# Substitutions in a minibinder against (R)-citramalate synthase

An arginine stood out on one helix of the target, at the centre of a patch of positive side chains. Two aspartates lay at one end of this patch, and a strand with an accessible backbone ran alongside it. The site belonged to (R)-citramalate synthase from Bacteroidota, possibly represented here by a single domain.

Target sequence: MRKVTERIILLGDKKELVTKEDLPYIVSDVLKQESTDNKVVLRSYFVTLMYGLKPMATLSIEIEGKVYEESSSGDGQYDAFVRALRKIYKVTLGRKFPMLMNYAVSIPPGGRTDAFVQTVITWNFKDRVFRTRGLDADQTEAAIKATIKMLNLIENSNEG

Starting minibinder, 65 residues: GEEEIEIARKLIKELSEIADAFKRSKGIDPKKGRYALEGLTDEEQKYVLSIYNVIFELEDFLDAQ

The predicted pose of the binder on its target:
């Protein structure tokens, strides 16, 4: 409970409009962070939109101390990011990568500010269905956060 | 072999076109990206995402060649 309270205060300091409707998502975010070992760390990335060209992503992740880098184009910035991750997992590591089963974007209720977007992604990994979410001012950033949380859940379960 | 590779490429193209046409019929511009799905019902998202997942499986097959 103390860490949940501290997280709410921190988010409130960044947003003047933390509401009751934000609370379930903030609590879930804190609980996920407390239960997740950081075996997967997103070190750096960039995603691009270029006129007349497919979106591109380049990323660097660290998994248990080892760094992996990949890039890809995609149908959208997040798709390019996911495709780069899939290359690392499926080709370099020879590990399964989950299927994306649902992708829900919402603006938290009562949000008159332009500060937060929530993306909730439903994953299927080895017949287990679960959800992760990210919260950010930018939709692509929120999706990336949800994706990194997913990778940590998978790696912490030793089901890779 | 090479025949299966050509079939996979053709299926990827056809499935992509089906997903794009479906999105347009629901007022979604396919150029906004694969996961621009706002406005679709849960059933409509399930349909579109199932197509994308099959495309990923075909692409995985091609990458393994």
């Amino acid at each position: 409970m103390r860490k949940v309270t501290e997280r709410i205060i921190l988010l409130g300091d960044k947003k003047e409009l933390v509401t009751k409707e934000d609370l379930p998502y903030i609590v879930s975010d804190v609980l996920k962070q407390e239960s997740t070992d950081n075996k997967v760390v997103l070190r750096s990335y960039f995603v691009t939109l270029m006129y007349g060209l497919k979106p591109m992503a380049t990323l660097s992740i660290e998994i248990e101390g080892k760094v992996y880098e990949e890039s890809s184009s995609g149908d959208g910035q997040y798709d390019a990011f996911v495709r780069a991750l899939r290359k690392i997992y499926k080709v370099t590591l020879g590990r399964k990568f989950p299927m994306l089963m649902n992708y829900a974007v919402s603006i938290p209720p009562g949000g008159r500010t332009d500060a937060f977007v929530q993306t909730v992604i439903t994953w299927n990994f080895k017949d287990r269905v679960f959800r992760t979410r990210g919260l950010d001012a930018d939709q692509t950033e929120a999706a990336i956060k949800a994706t990194i949380k997913m990778l940590n859940l998978i790696e912490n379960s030793n089901e890779g | 072999g090479e025949e299966e590779i050509e079939i996979a490429r053709k299926l990827i193209k056809e499935l992509s076109e089906i997903a794009d046409a479906f999105k347009r019929s629901k007022g979604i511009d396919p150029k906004k990206g694969r996961y621009a799905l706002e406005g679709l019902t849960d059933e409509e998202q399930k349909y579109v995402l199932s197509i994308y997942n099959v495309i990923f499986e075909l692409e995985d097959f091609l990458d393994a060649q």

Every structure and every effect on binding below was computed, and none was measured.

## E38Q

Carrying E38Q, the modelled complex appeared far less stable than that of the starting design. The binder's loop residue E38 had only grazed target V105 and Q139, yet the mutant could not be placed reliably. Such faint contacts did not explain the loss.

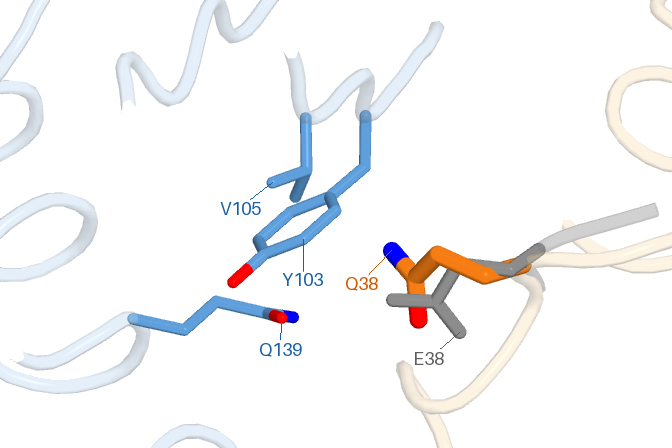
E38Q beside target Y103, V105 and Q139, with the old side chain gray, the new one orange and target residues blue. Only one of the repeated predictions is pictured each time, with dashes for its possible hydrogen bonds; the text follows the consensus of the predictions, so the two can differ.

## D60S

Consider D60S, which was predicted to worsen binding greatly. On the binder's second helix, D60 had formed salt bridges with target R86 and K90. Short, neutral serine probably could not hold those positive side chains, and no dependable binding arrangement emerged.

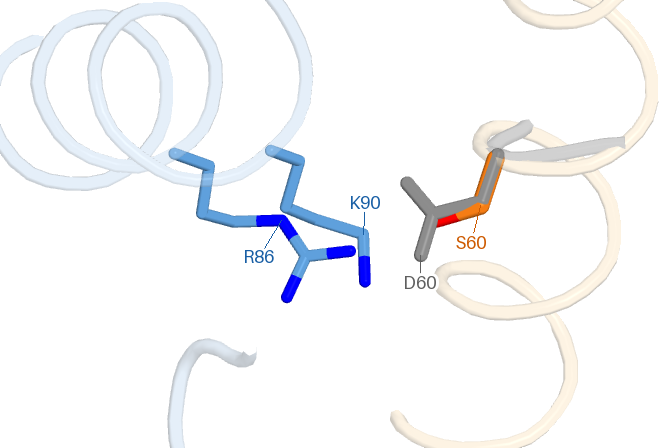
D60S laid onto the earlier pose, with target R86 and K90.

## Q45F

With Q45F in place, the binder was predicted to fall far below the starting design. Q45, in the second helix, had hydrogen-bonded to target N102 and the backbone of Y103. Phenylalanine had no amide to make those bonds, which may explain why the mutant's placement became uncertain.

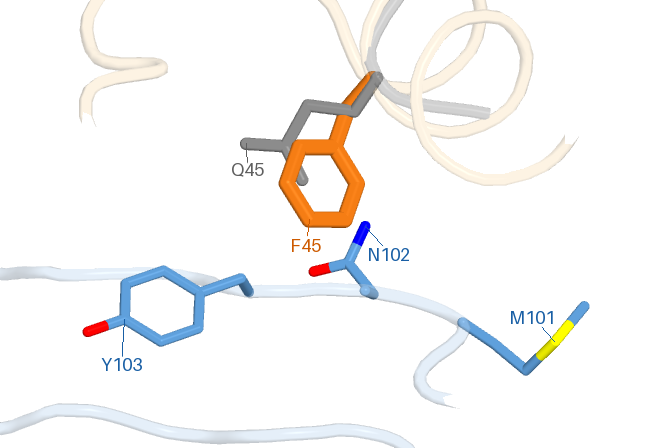
Q45F laid onto the earlier pose, with target M101, N102 and Y103.

## F56K

For the F56K mutant, computed binding was far worse. F56, also in the second helix, had rested against target R83 and R86. Lysine presumably brought a repelling charge to these arginines, and no convincing complex formed.

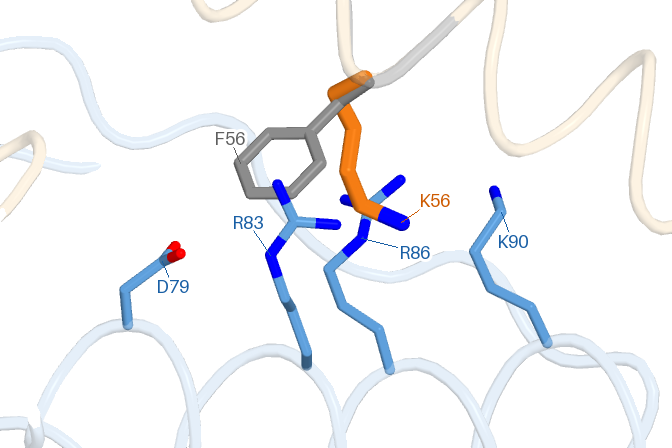
F56K laid onto the earlier pose, with target D79, R83, R86 and K90.

## R34L

The predicted consequence of R34L was a large loss of binding. The binder's loop residue R34 had lain against target D75 and D79, with a backbone hydrogen bond to the former and a salt bridge to the latter. Leucine removed a like charge near target R83, but losing the bridge probably mattered more, and the docking became unreliable.

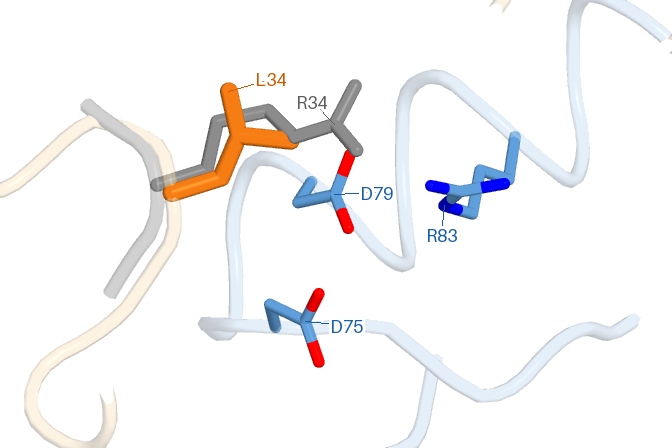
R34L with target D75, D79 and R83.

## L49E

The binder received L49E, and predicted binding declined. From the second helix, L49 had covered target strand residues L100, M101 and N102. Burying a carboxylate there was probably costly, and the mutant's position was left in doubt.

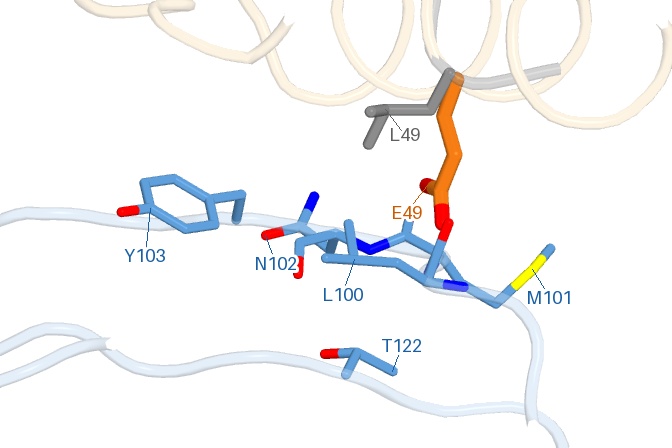
L49E laid onto the earlier pose, with target L100, M101, N102, Y103 and T122.

## G33Q

Carrying G33Q, the modelled complex appeared much less stable than that of the starting design. The binder's G33 had only brushed target D75 and G76. The mutant had no well-defined placement, perhaps because the loop needed glycine's small size or backbone freedom.

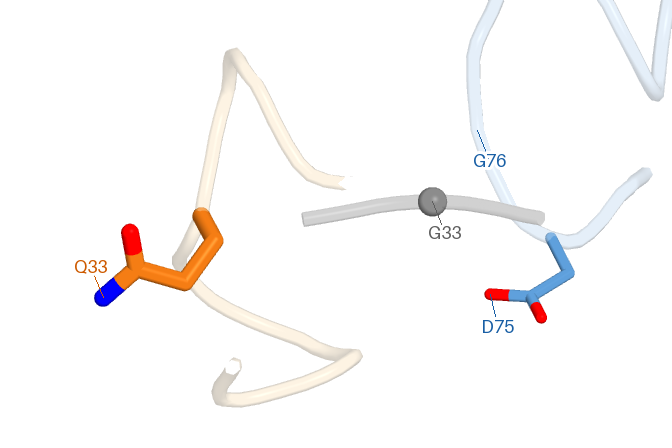
G33Q laid onto the earlier pose, with target D75 and G76.

## R34K

Consider R34K, which sharply worsened computed binding. Lysine kept the positive charge, yet the mutant did not dock convincingly. Arginine's longer reach and flat guanidinium group may have been needed beside target D75 and D79.

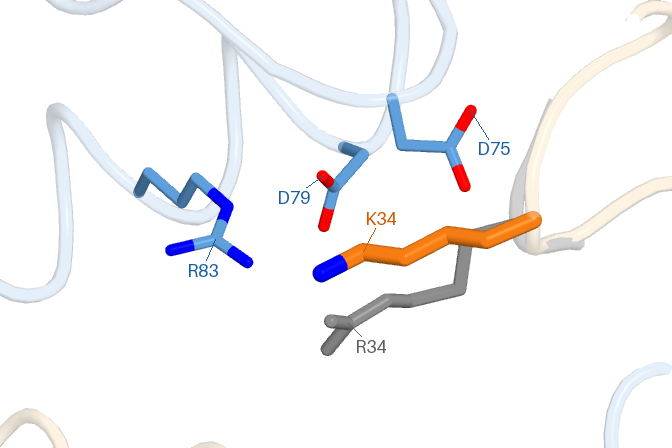
R34K laid onto the earlier pose, with target D75, D79 and R83.

## N53V

With N53V in place, the binder was predicted to underperform the starting design by a wide margin. In the second helix, N53 had touched target M99 and hydrogen-bonded to the backbone of L100. Valine could not make that bond and was a poor helix former, either of which might explain the uncertain placement.

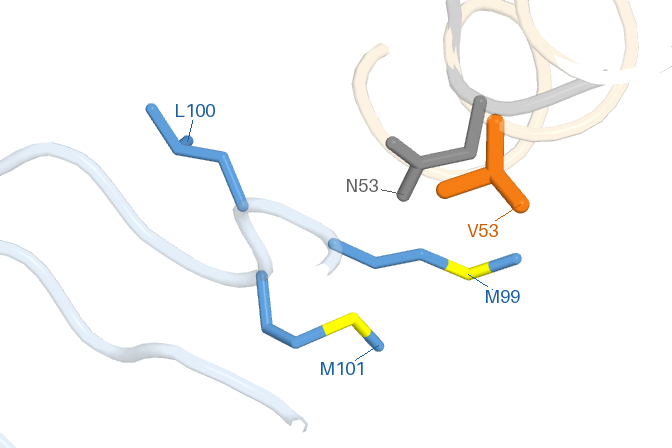
N53V laid onto the earlier pose, with target M99, L100 and M101.

## F56N

For the F56N mutant, predicted binding was far better, making it the best design so far. N56 still lay against target R86 but gave up phenylalanine's contact with R83. Binder R34 gained a salt bridge to target D75 and was no longer close to R83, while binder E57 gained one to target K90.

A small, neutral, polar side chain may have let these charges settle in a way that neither phenylalanine nor lysine allowed. This apparently outweighed binder L49 losing touch with target M101 and binder E59 approaching the like-charged target D79.

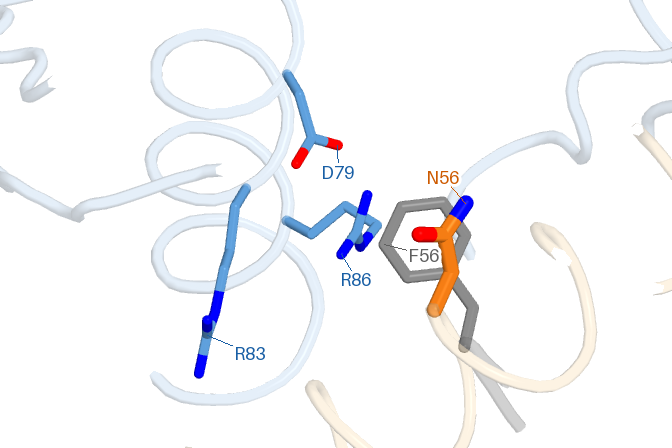
F56N with target D79, R83 and R86.

## E59K

Adding E59K to the F56N design brought a large predicted loss. The binder's helical E59 had formed salt bridges with target R83 and R86. Reversing its charge probably turned attraction into repulsion, despite target D79 nearby, and no reliable complex emerged.

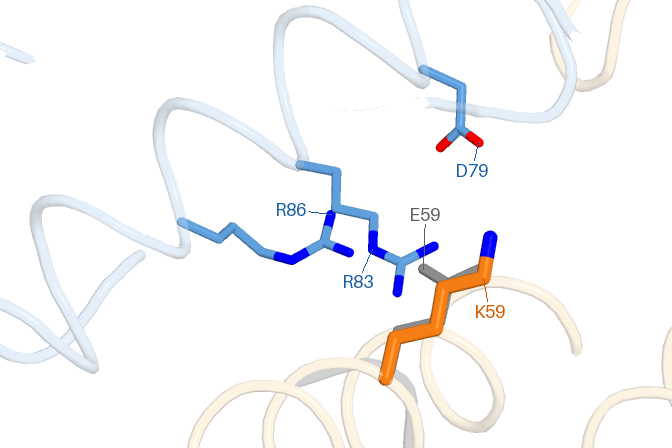
E59K laid onto the earlier pose, with target D79, R83 and R86.

## D63W/A64F

The binder received D63W/A64F, and computed binding fell steeply. Near the end of the second helix, D63 had formed a salt bridge with target R83 and leaned on K87, while A64 had scarcely reached target V91. The mutant could not be placed with confidence. Lost charge or added bulk could have been responsible, and the substitutions were not separated.

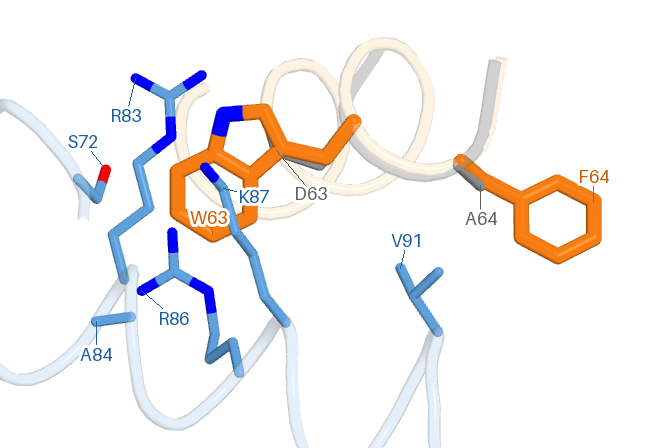
D63W/A64F laid onto the earlier pose, with target residues including R83, R86, K87 and V91.

## E59Q

Carrying E59Q, the modelled complex appeared far less stable than the best design so far. The binder shifted, and Q59 merely grazed target R83, where glutamate had paired with R83 and R86. Since glutamine was of similar size, this result, like E59K, pointed to a need for negative charge.

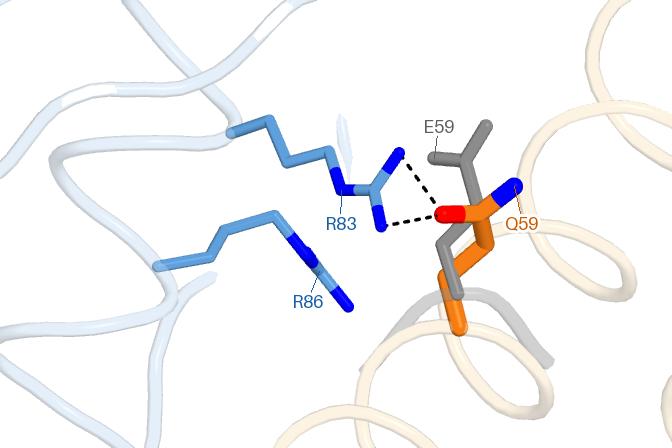
E59Q with target R83 and R86.

## L37F

Consider L37F, which improved predicted binding and was carried forward. In the binder's loop, leucine had hardly reached target Y103, whereas phenylalanine packed against it. The larger aromatic surface probably suited the tyrosine ring. Binder L49 also regained contact with target M101.

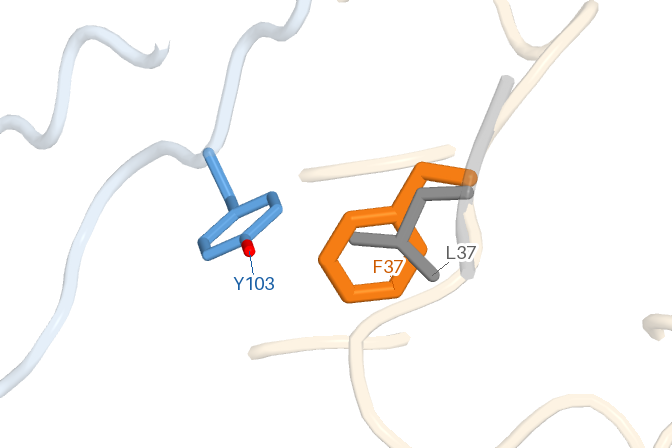
L37F with target Y103.

## Y35R

With Y35R in place, the binder was predicted to trail the best design so far by a long way. Its loop residue Y35 had nestled among target Y78, D79, L100 and Y103. Flexible, charged arginine probably fitted this largely aromatic and hydrophobic spot poorly, and the binding mode became uncertain.

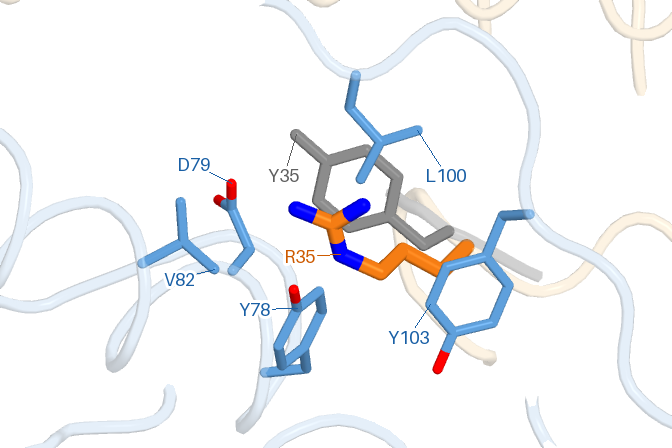
Y35R laid onto the earlier pose, with target Y78, D79, V82, L100 and Y103.

## K32L/E38S

For the K32L/E38S mutant, computed binding was better, and both substitutions were kept. Neither loop position touched the target steadily before or after, so contacts did not explain the gain, and neither substitution could be credited alone.

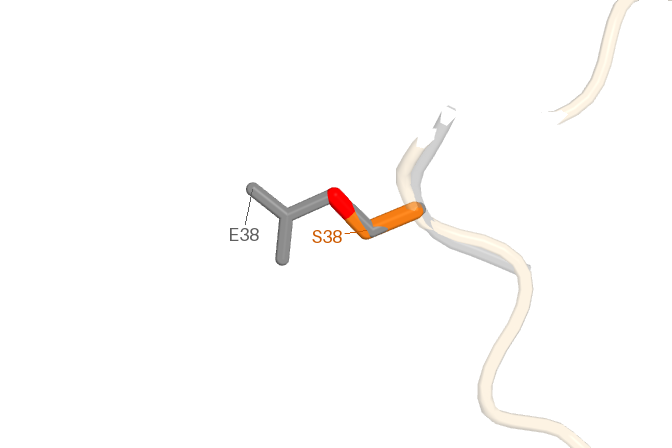
E38S, with no target residue near enough to be drawn.

## G33R/N53W

The predicted consequence of G33R/N53W was a large loss against the best design so far. Arginine replaced the loop glycine that had skimmed target D75 and G76, and tryptophan replaced the amide bonded to the backbone of target L100. No trustworthy placement remained. Either bulky side chain might have crowded the interface.

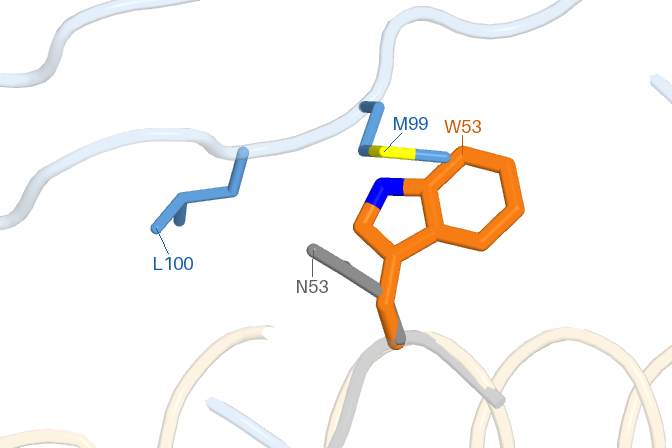
N53W laid onto the earlier pose, with target M99 and L100.

## A64S

The binder received A64S, and predicted binding stayed about the same, so alanine was retained. Both small side chains only brushed target V91 from the end of the helix, suggesting that they contributed little.

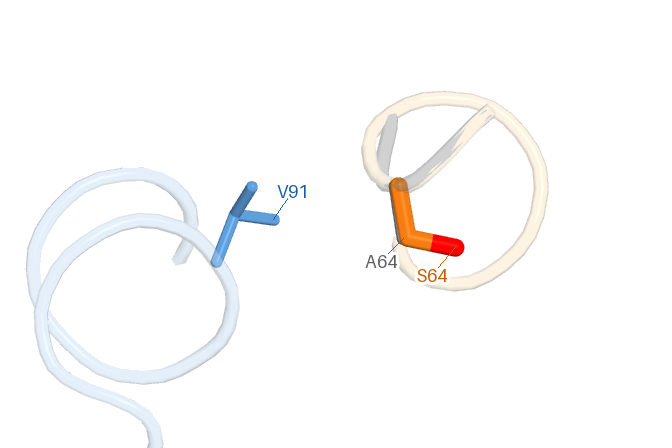
A64S with target V91.

## R34V

Carrying R34V, the modelled complex appeared far less stable than the best design so far. Binder R34 had by then formed salt bridges with target D75 and D79, which valine could not replace. As with leucine and lysine, the docking became unreliable, suggesting a need for both arginine's charge and its shape.

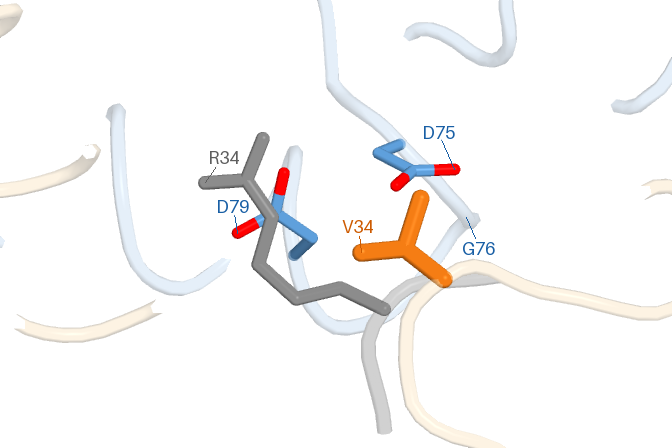
R34V laid onto the earlier pose, with target D75, G76 and D79.

## K32L/L37F/E38S/F56N

The best design overall carried K32L/L37F/E38S/F56N. It was predicted to bind far better than the starting design, with a confidently modelled interface.

Final sequence: GEEEIEIARKLIKELSEIADAFKRSKGIDPKLGRYAFSGLTDEEQKYVLSIYNVINELEDFLDAQ

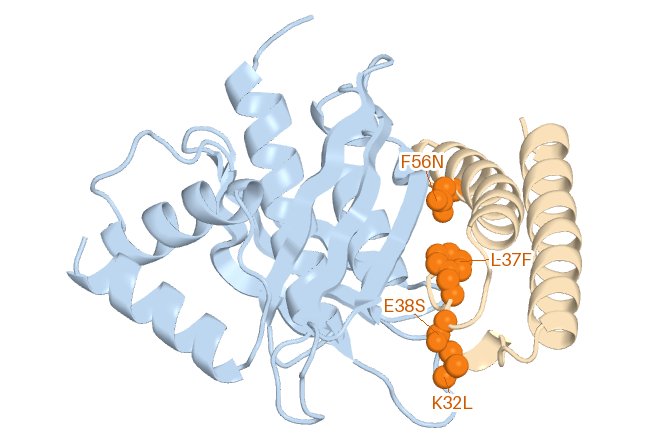
The final complex, with the target pale blue, the binder pale orange and the side chains of K32L/L37F/E38S/F56N as orange spheres.

In the binder's loop, the predictions favored arginine at 34 against target D75 and D79, with aromatic rings at 35 and 37 beside target Y103. Along the target strand, they favored hydrogen-bonding amides at binder positions 45 and 53, with a hydrophobic leucine at 49 between them. Opposite target R83, R86, K87 and K90, they favored a small, neutral asparagine at 56 and acids at 59 and 60, while binder E57 and D63 supplied further salt bridges.

The predictions disfavored placing positive charge against that basic patch, neutralizing the acids facing it, putting charge at binder positions 35 or 49, trading the strand-binding amides for hydrophobic groups, and enlarging binder G33.